Engineer: The target is the ricin B lectin domain-containing protein from Cerrena zonata: MIGKLILQVALITASAYTAVARPTLPVPISGTYRILNIGSGLFLDDLESEQTMGAPVVVRALNRPLTLNQEWNLVVFNGQFSTLQSVSSFINTDGATGVILNPSGAAALSLTSAPSGIFICALSSAVGCLTSPLTSAAPVTFAPLAGGLDQTWSFELVG

The starting nanobody, numbered sequentially along its chain, is: QVKLQESGGGLVQPGGSLRLSCASSVPLSSLNTLGWYRQAPGKQRELVAGILPSGRLVYADSVKGRFTISRDDAKNTVFLQMNSLTTEDTAVYYCNANGIEGLALIAYWGQGTQVTVSS

Structure prediction before any mutation:
Amino acid sequence: MIGKLILQVALITASAYTAVARPTLPVPISGTYRILNIGSGLFLDDLESEQTMGAPVVVRALNRPLTLNQEWNLVVFNGQFSTLQSVSSFINTDGATGVILNPSGAAALSLTSAPSGIFICALSSAVGCLTSPLTSAAPVTFAPLAGGLDQTWSFELVG
Amino acid sequence: QVKLQESGGGLVQPGGSLRLSCASSVPLSSLNTLGWYRQAPGKQRELVAGILPSGRLVYADSVKGRFTISRDDAKNTVFLQMNSLTTEDTAVYYCNANGIEGLALIAYWGQGTQVTVSS
Repeated sequence: MIGKLILQVALITASAYTAVARPTLPVPISGTYRILNIGSGLFLDDLESEQTMGAPVVVRALNRPLTLNQEWNLVVFNGQFSTLQSVSSFINTDGATGVILNPSGAAALSLTSAPSGIFICALSSAVGCLTSPLTSAAPVTFAPLAGGLDQTWSFELVG
Repeated sequence: QVKLQESGGGLVQPGGSLRLSCASSVPLSSLNTLGWYRQAPGKQRELVAGILPSGRLVYADSVKGRFTISRDDAKNTVFLQMNSLTTEDTAVYYCNANGIEGLALIAYWGQGTQVTVSS
């Protein structure tokens, strides 16, 4: 008497496993923004303060009351190139050292989606991406793209 | 290339008024930001007044309520109306605009116009 043991295999259909990748945030369009670093919780800041050109670009806690030196005019052109200009000084900045190029303007940056914000990078990979320190009033830098939260920025529309 | 030409500077008594003009060789709508700067002797150039692409106006605290920036797109001209002038307003005033050229936002500058406030 050959008894066949019927192994019942419960097949759970994998159709419920469709992982929707978390949508990346769209890159911002031209406009005026406050720019928050996700890693540091600090805002991109045209350290004033003098009413002089050449103010360094730093990160700081949001000023209360709100101030123009934490507002940035984003210009997006040709669908992929961007520049940042301080609203308080109209000085263009191309990043990390806080150098403000009064007579020549600013070279373009590339804004690309990150899992929880935006990377702000130089066009040359040798220069890298805008990176926040953890210390208030300390300058931002360019560093090689590593994808960390210290290189992840949130653009908050001012209007 | 974009060219900016200032006019309207001169000598004025304290409490007086002047209107500066900046003629652009291109339509103002083709530019991004428009502004007036000033530079006093021995000081760095500073933003006095500006127009954002949204049309929002910005002013230095030292000139708020006294100076007004405006634009006339039909004439390709930006203006700075300066009222209640003091000797501290004595400077060379520069028109500035920013616009896209190639892979950059380029700053364009006029040659400047002297404003002297003196009794």

Analyst: All structures and binding outcomes here are computed predictions, not measurements.

Engineer: What do T33K, L52E and L103Y do to the binder?

Analyst: T33 hydrogen-bonds to target Q85, L52 rests on target N73, V87 and F90, and L103 meets target F81. Computed binding goes down sharply, and no reliable pose emerges. Burying charges near target F90 may be costly.

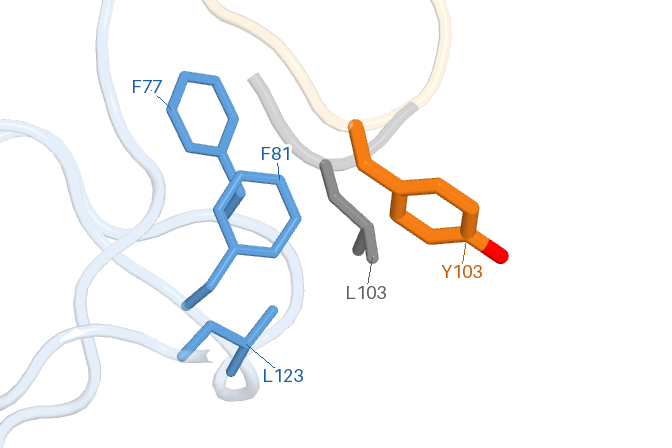
L103Y beside target F77, F81 and L123, with the old side chain gray, the new orange and target residues blue. In every panel, a dashed line is a polar contact in that particular model; the discussion ignores those that don't recur across predictions.

Engineer: What about I100P and L105M in CDR3?

Analyst: I100 touches target V75 and F77, and L105 target T83. Predicted binding is improved, making this design the incumbent. Proline keeps target F77, while methionine and binder N32 pick up target V75. Methionine's reach or proline's stiffness could explain it.

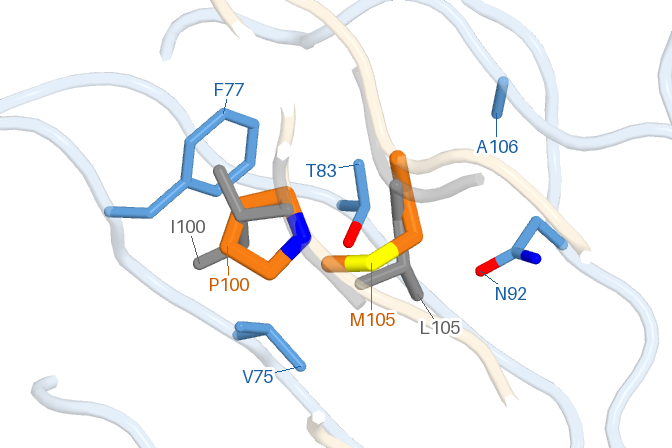
L105M and I100P with target V75, F77 and T83.

Engineer: And adding L34P, A104R and A107T?

Analyst: L34 and A104 only graze the target; binder A107 pairs backbones with target S104. Computed binding goes down. Threonine adds hydrogen bonds to target N92 and G105, but binder N32 loses target N73 and V75, perhaps because proline shifts CDR1.

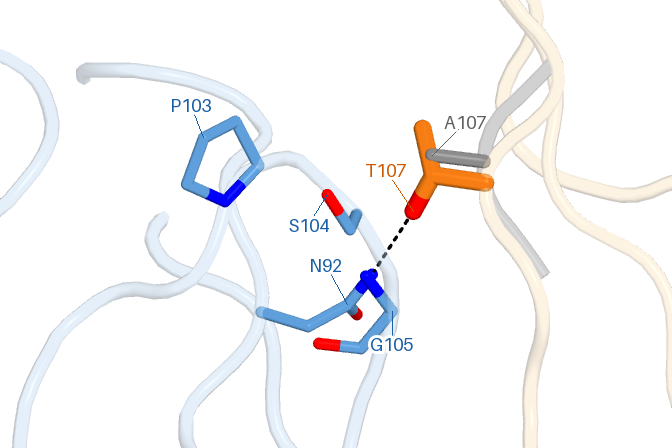
A107T with target N92, P103, S104 and G105.

Engineer: How do V58I, G99K and I106V fare?

Analyst: V58 in CDR2 contacts target L68 and F90; the other two make little contact. This design is predicted to bind more tightly and becomes the incumbent. I58 meets target V87 and F90, and L103 gains target L123, so better hydrophobic packing is plausible.

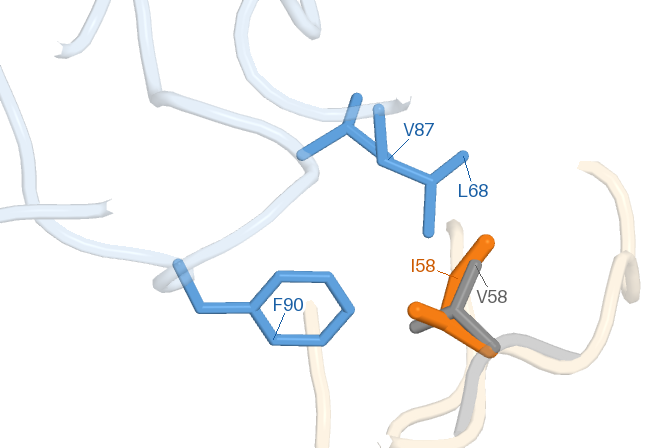
V58I with target L68, V87 and F90.

Engineer: What happens with P100F and M105L?

Analyst: P100 lies against target F77, and M105 against target V75, T83 and N92. Predicted binding is greatly reduced. Phenylalanine spreads onto target V75 and T83, but leucine loses target V75 and N92. Binder L52 and L103 also shed contacts, suggesting poorer seating overall.

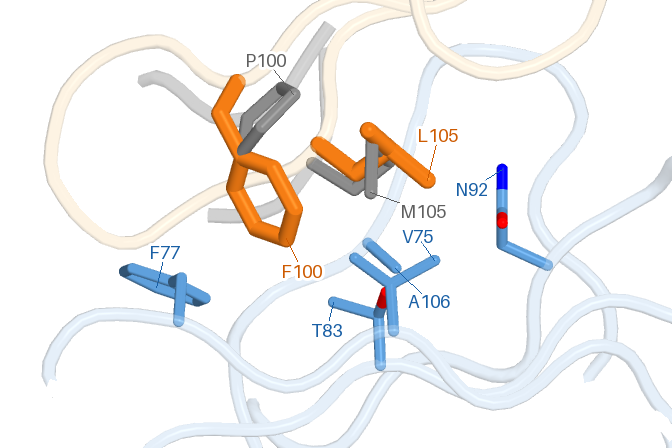
M105L and P100F with target V75, F77 and T83.

Engineer: And N32F, I51G and G102I?

Analyst: N32 hydrogen-bonds to target N73, I51 skims target F90, and G102's backbone bonds to target N78. Computed binding falls steeply. Phenylalanine cannot make asparagine's bond, and binder T33 and L52 lose packing, possibly because glycine leaves CDR2 less supported.

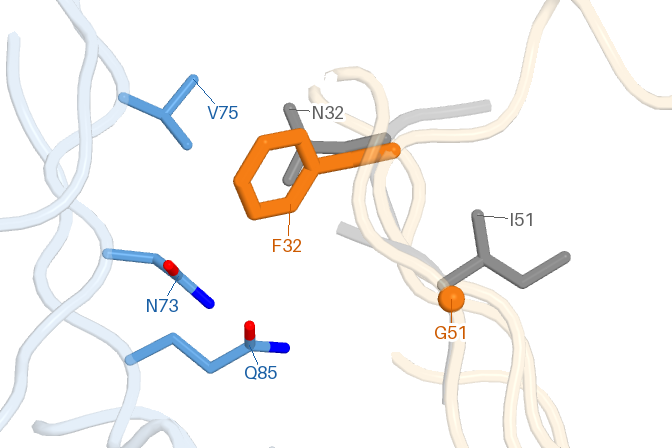
N32F and I51G with target N73, V75 and Q85.

Engineer: What of I58V, A104E and M105F?

Analyst: I58 covers target V87 and F90, A104 is peripheral, and M105 spans target V75, T83 and N92. The set is predicted to diminish binding greatly. Valine loses target V87, while phenylalanine keeps methionine's partners, so contacts hardly explain so large a drop.

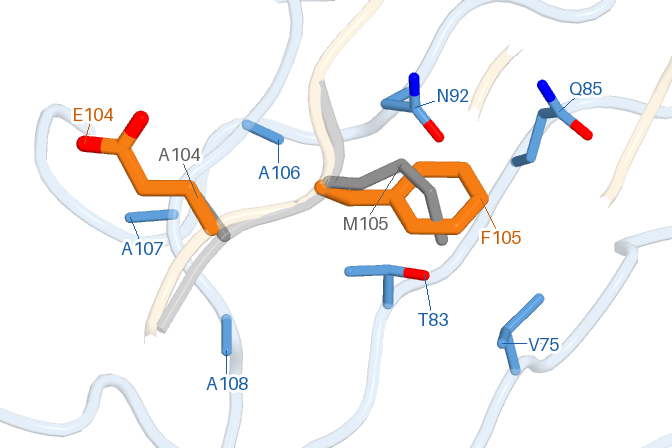
M105F and A104E with target V75, T83, N92 and A106.

Engineer: Suppose the substitutions are R56K, M105G and A107R?

Analyst: R56 forms a salt bridge with target E71, while binder M105 and A107 pair backbones with target A106 and S104. Predicted binding is much reduced, with no trustworthy pose. Glycine may remove packing and loosen the paired stretch of CDR3.

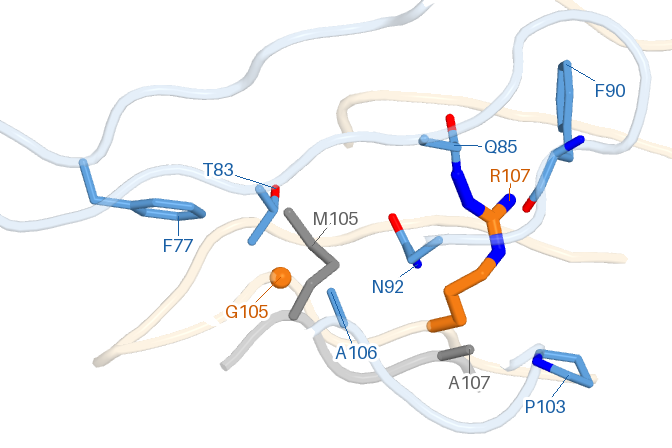
M105G and A107R with target T83, N92, P103 and A106.

Engineer: How about T33Q, G50I and M105E?

Analyst: T33 sits on target Q85 and F90, G50 brushes that same phenylalanine, and M105 reaches target V75. Computed binding drops heavily, and the binder's placement is uncertain. Crowding, or a charge against nonpolar surface, could be responsible.

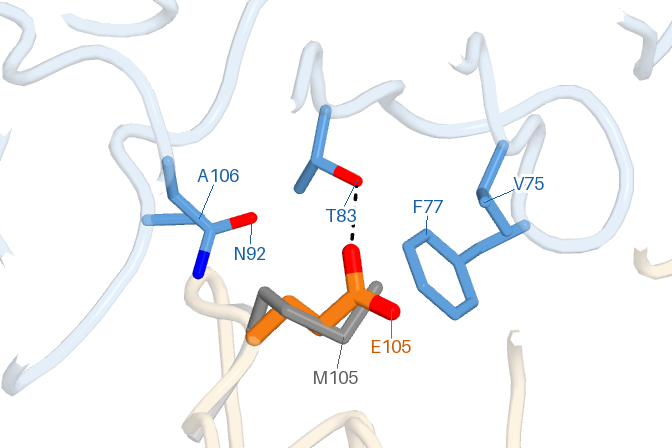
M105E with target V75, F77, T83 and N92.

Engineer: And T33I, L34M and A104R?

Analyst: T33 bonds to target Q85; L34 and A104 make only glancing contact. The design is predicted to bind far more weakly. Isoleucine adds target N73 and arginine meets target A106, but the bond to target Q85 disappears, suggesting threonine's hydroxyl matters.

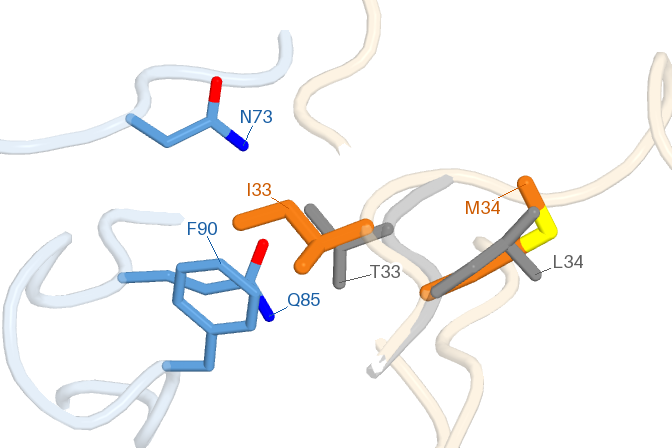
T33I and L34M with target N73, Q85 and F90.

Engineer: What comes of G50I with L103W?

Analyst: G50 lies at the edge of target F90, and L103 leans on target F81 and L123. Computed binding goes far down, leaving no dependable pose. Either larger side chain may lack room.

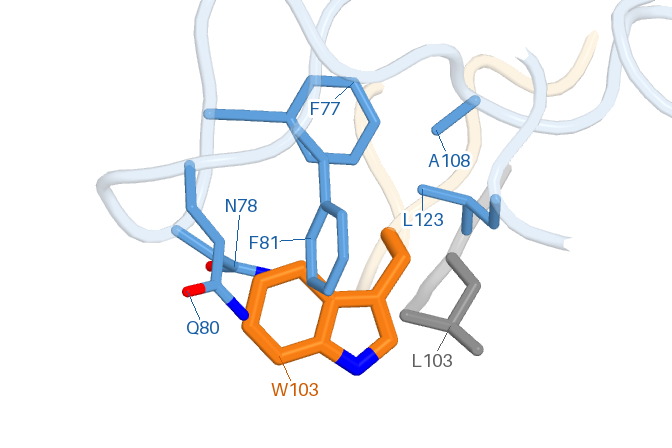
L103W with target F77, F81 and L123.

Engineer: And T33P with L52Q?

Analyst: T33 bonds to target Q85, and L52 covers target N73, V87 and F90. Predicted binding is severely reduced. Proline keeps the packing without the bond, glutamine moves to target T32, and binder N32 loses its contacts. Both polar anchoring and hydrophobic cover probably suffer.

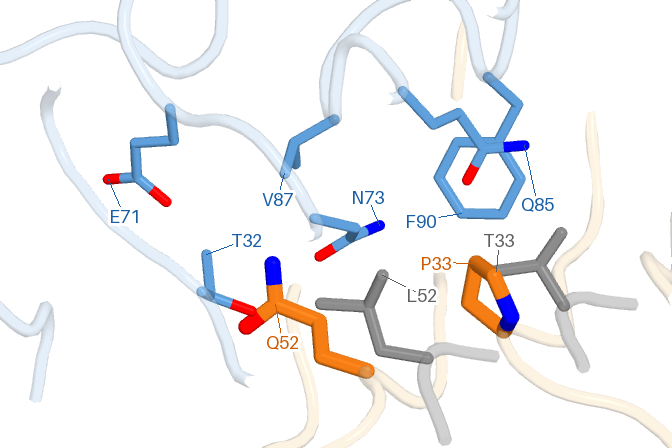
L52Q and T33P with target T32, Q85, V87 and F90.

Engineer: What do G50A and M105Y give?

Analyst: G50 grazes target F90, while M105 fits against target V75, T83 and N92. Much weaker binding is predicted, without a credible pose. Even a methyl may crowd binder position 50, or tyrosine may be too bulky.

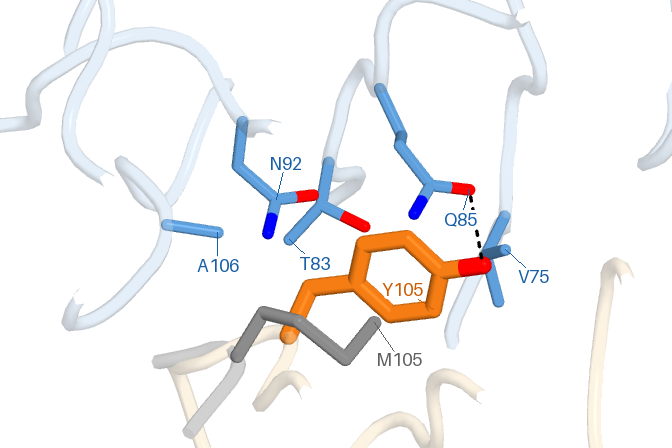
M105Y with target V75, T83, Q85 and N92.

Engineer: How about L52K and I58N?

Analyst: Both original residues contact target V87 and F90. The pair is predicted to diminish binding greatly. No pose is reliable, but polar replacements presumably suit this greasy patch poorly.

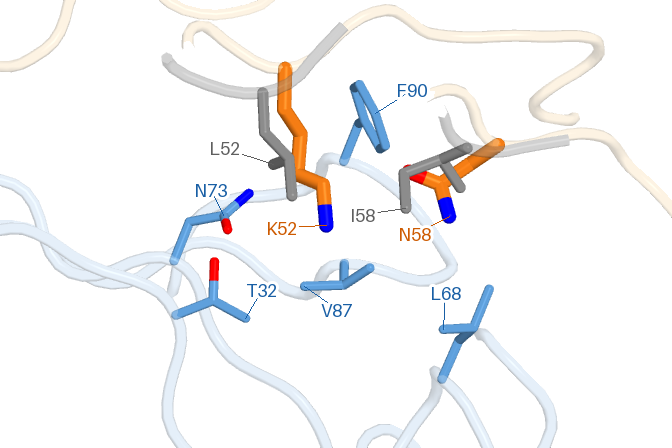
L52K and I58N with target N73, V87 and F90.

Engineer: And P53W, I58L and G102V?

Analyst: P53 skims target N73, I58 touches target V87 and F90, and G102 bonds to target N78. Computed binding goes down sharply. Tryptophan finds no stable partner, leucine loses target V87, and valine keeps the backbone bond. Lost packing or altered loop shapes may be the cause.

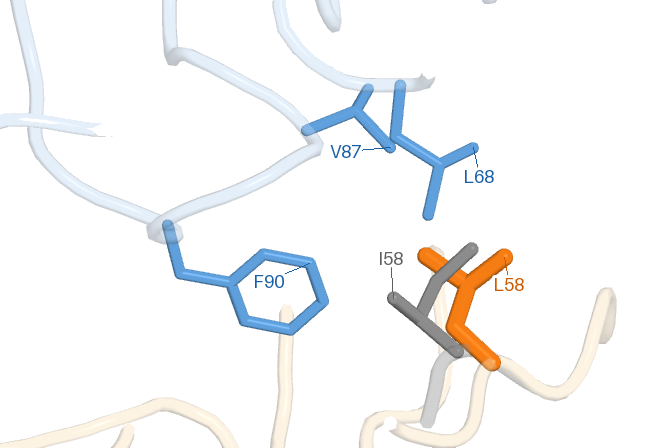
I58L with target L68, V87 and F90.

Engineer: What about L52G, I58R and V106I?

Analyst: L52 and I58 share target V87 and F90, while V106 hardly engages. Predicted binding is reduced. Arginine lies along target L68 and F90, but glycine gives up leucine's packing, and hydrogen bonds to target N73 and N92 vanish. New contacts from binder P53 and M105 may partly compensate.

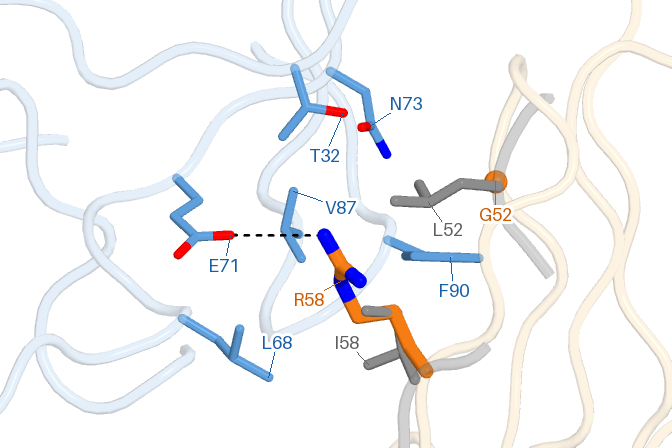
I58R and L52G with target L68, N73, V87 and F90.

Engineer: What do L34P, A104R and A107T do on the present incumbent?

Analyst: Again, L34 and A104 are marginal contacts, and binder A107 pairs with target S104. Here they are predicted to boost binding, giving a new incumbent. Threonine adds packing against target P103 and a bond to target G105's backbone. Binder N32 still loses its contacts, but P53 now gains target N73 and M105 gains target F77. These substitutions lower computed binding without V58I, G99K and I106V, so their effect appears to depend on that background.

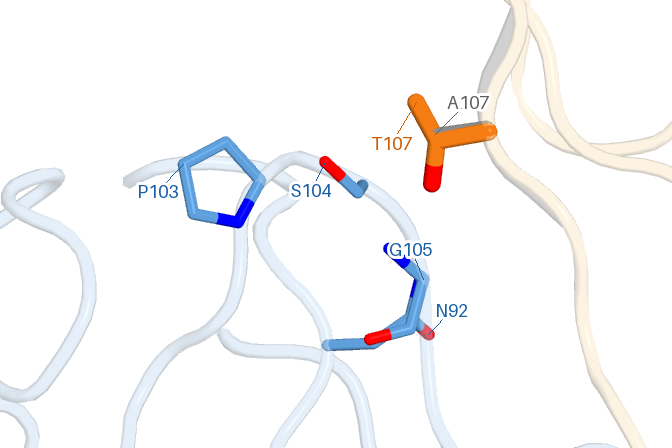
A107T with target N92, P103, S104 and G105.

Engineer: Which design is best overall?

Analyst: That one, predicted to bind far more tightly than the start. It carries L34P, V58I, G99K, I100P, A104R, L105M, I106V and A107T: QVKLQESGGGLVQPGGSLRLSCASSVPLSSLNTPGWYRQAPGKQRELVAGILPSGRLIYADSVKGRFTISRDDAKNTVFLQMNSLTTEDTAVYYCNANKPEGLRMVTYWGQGTQVTVSS

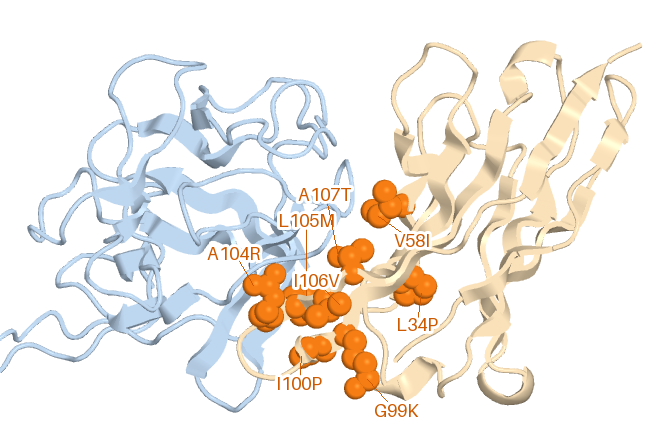
The final complex, target pale blue and binder pale orange, with substituted side chains as orange spheres.

Engineer: What does this target want from a binder?

Analyst: The predictions favor aliphatic side chains around target V87 and F90, supplied by binder L47, L52 and I58, with glycine kept at position 50. They also favor retaining the polar anchors: binder T33 to target Q85, R56 to target E71, and N98 to target N92.

In CDR3, binder positions 103, 105 and 107 pair backbones with target A108, A106 and S104. Their favored side chains are leucine against target F81 and L123, flexible methionine across target V75, F77 and T83, and, in a suitable background, threonine bonding to target G105. Compact binder P100 also covers target F77.

The predictions disfavor polar or charged residues at binder positions 52 and 58, replacing T33 or M105, and enlarging G50, G102 or L103. Every substitution comes in a group, so each individual preference remains an inference.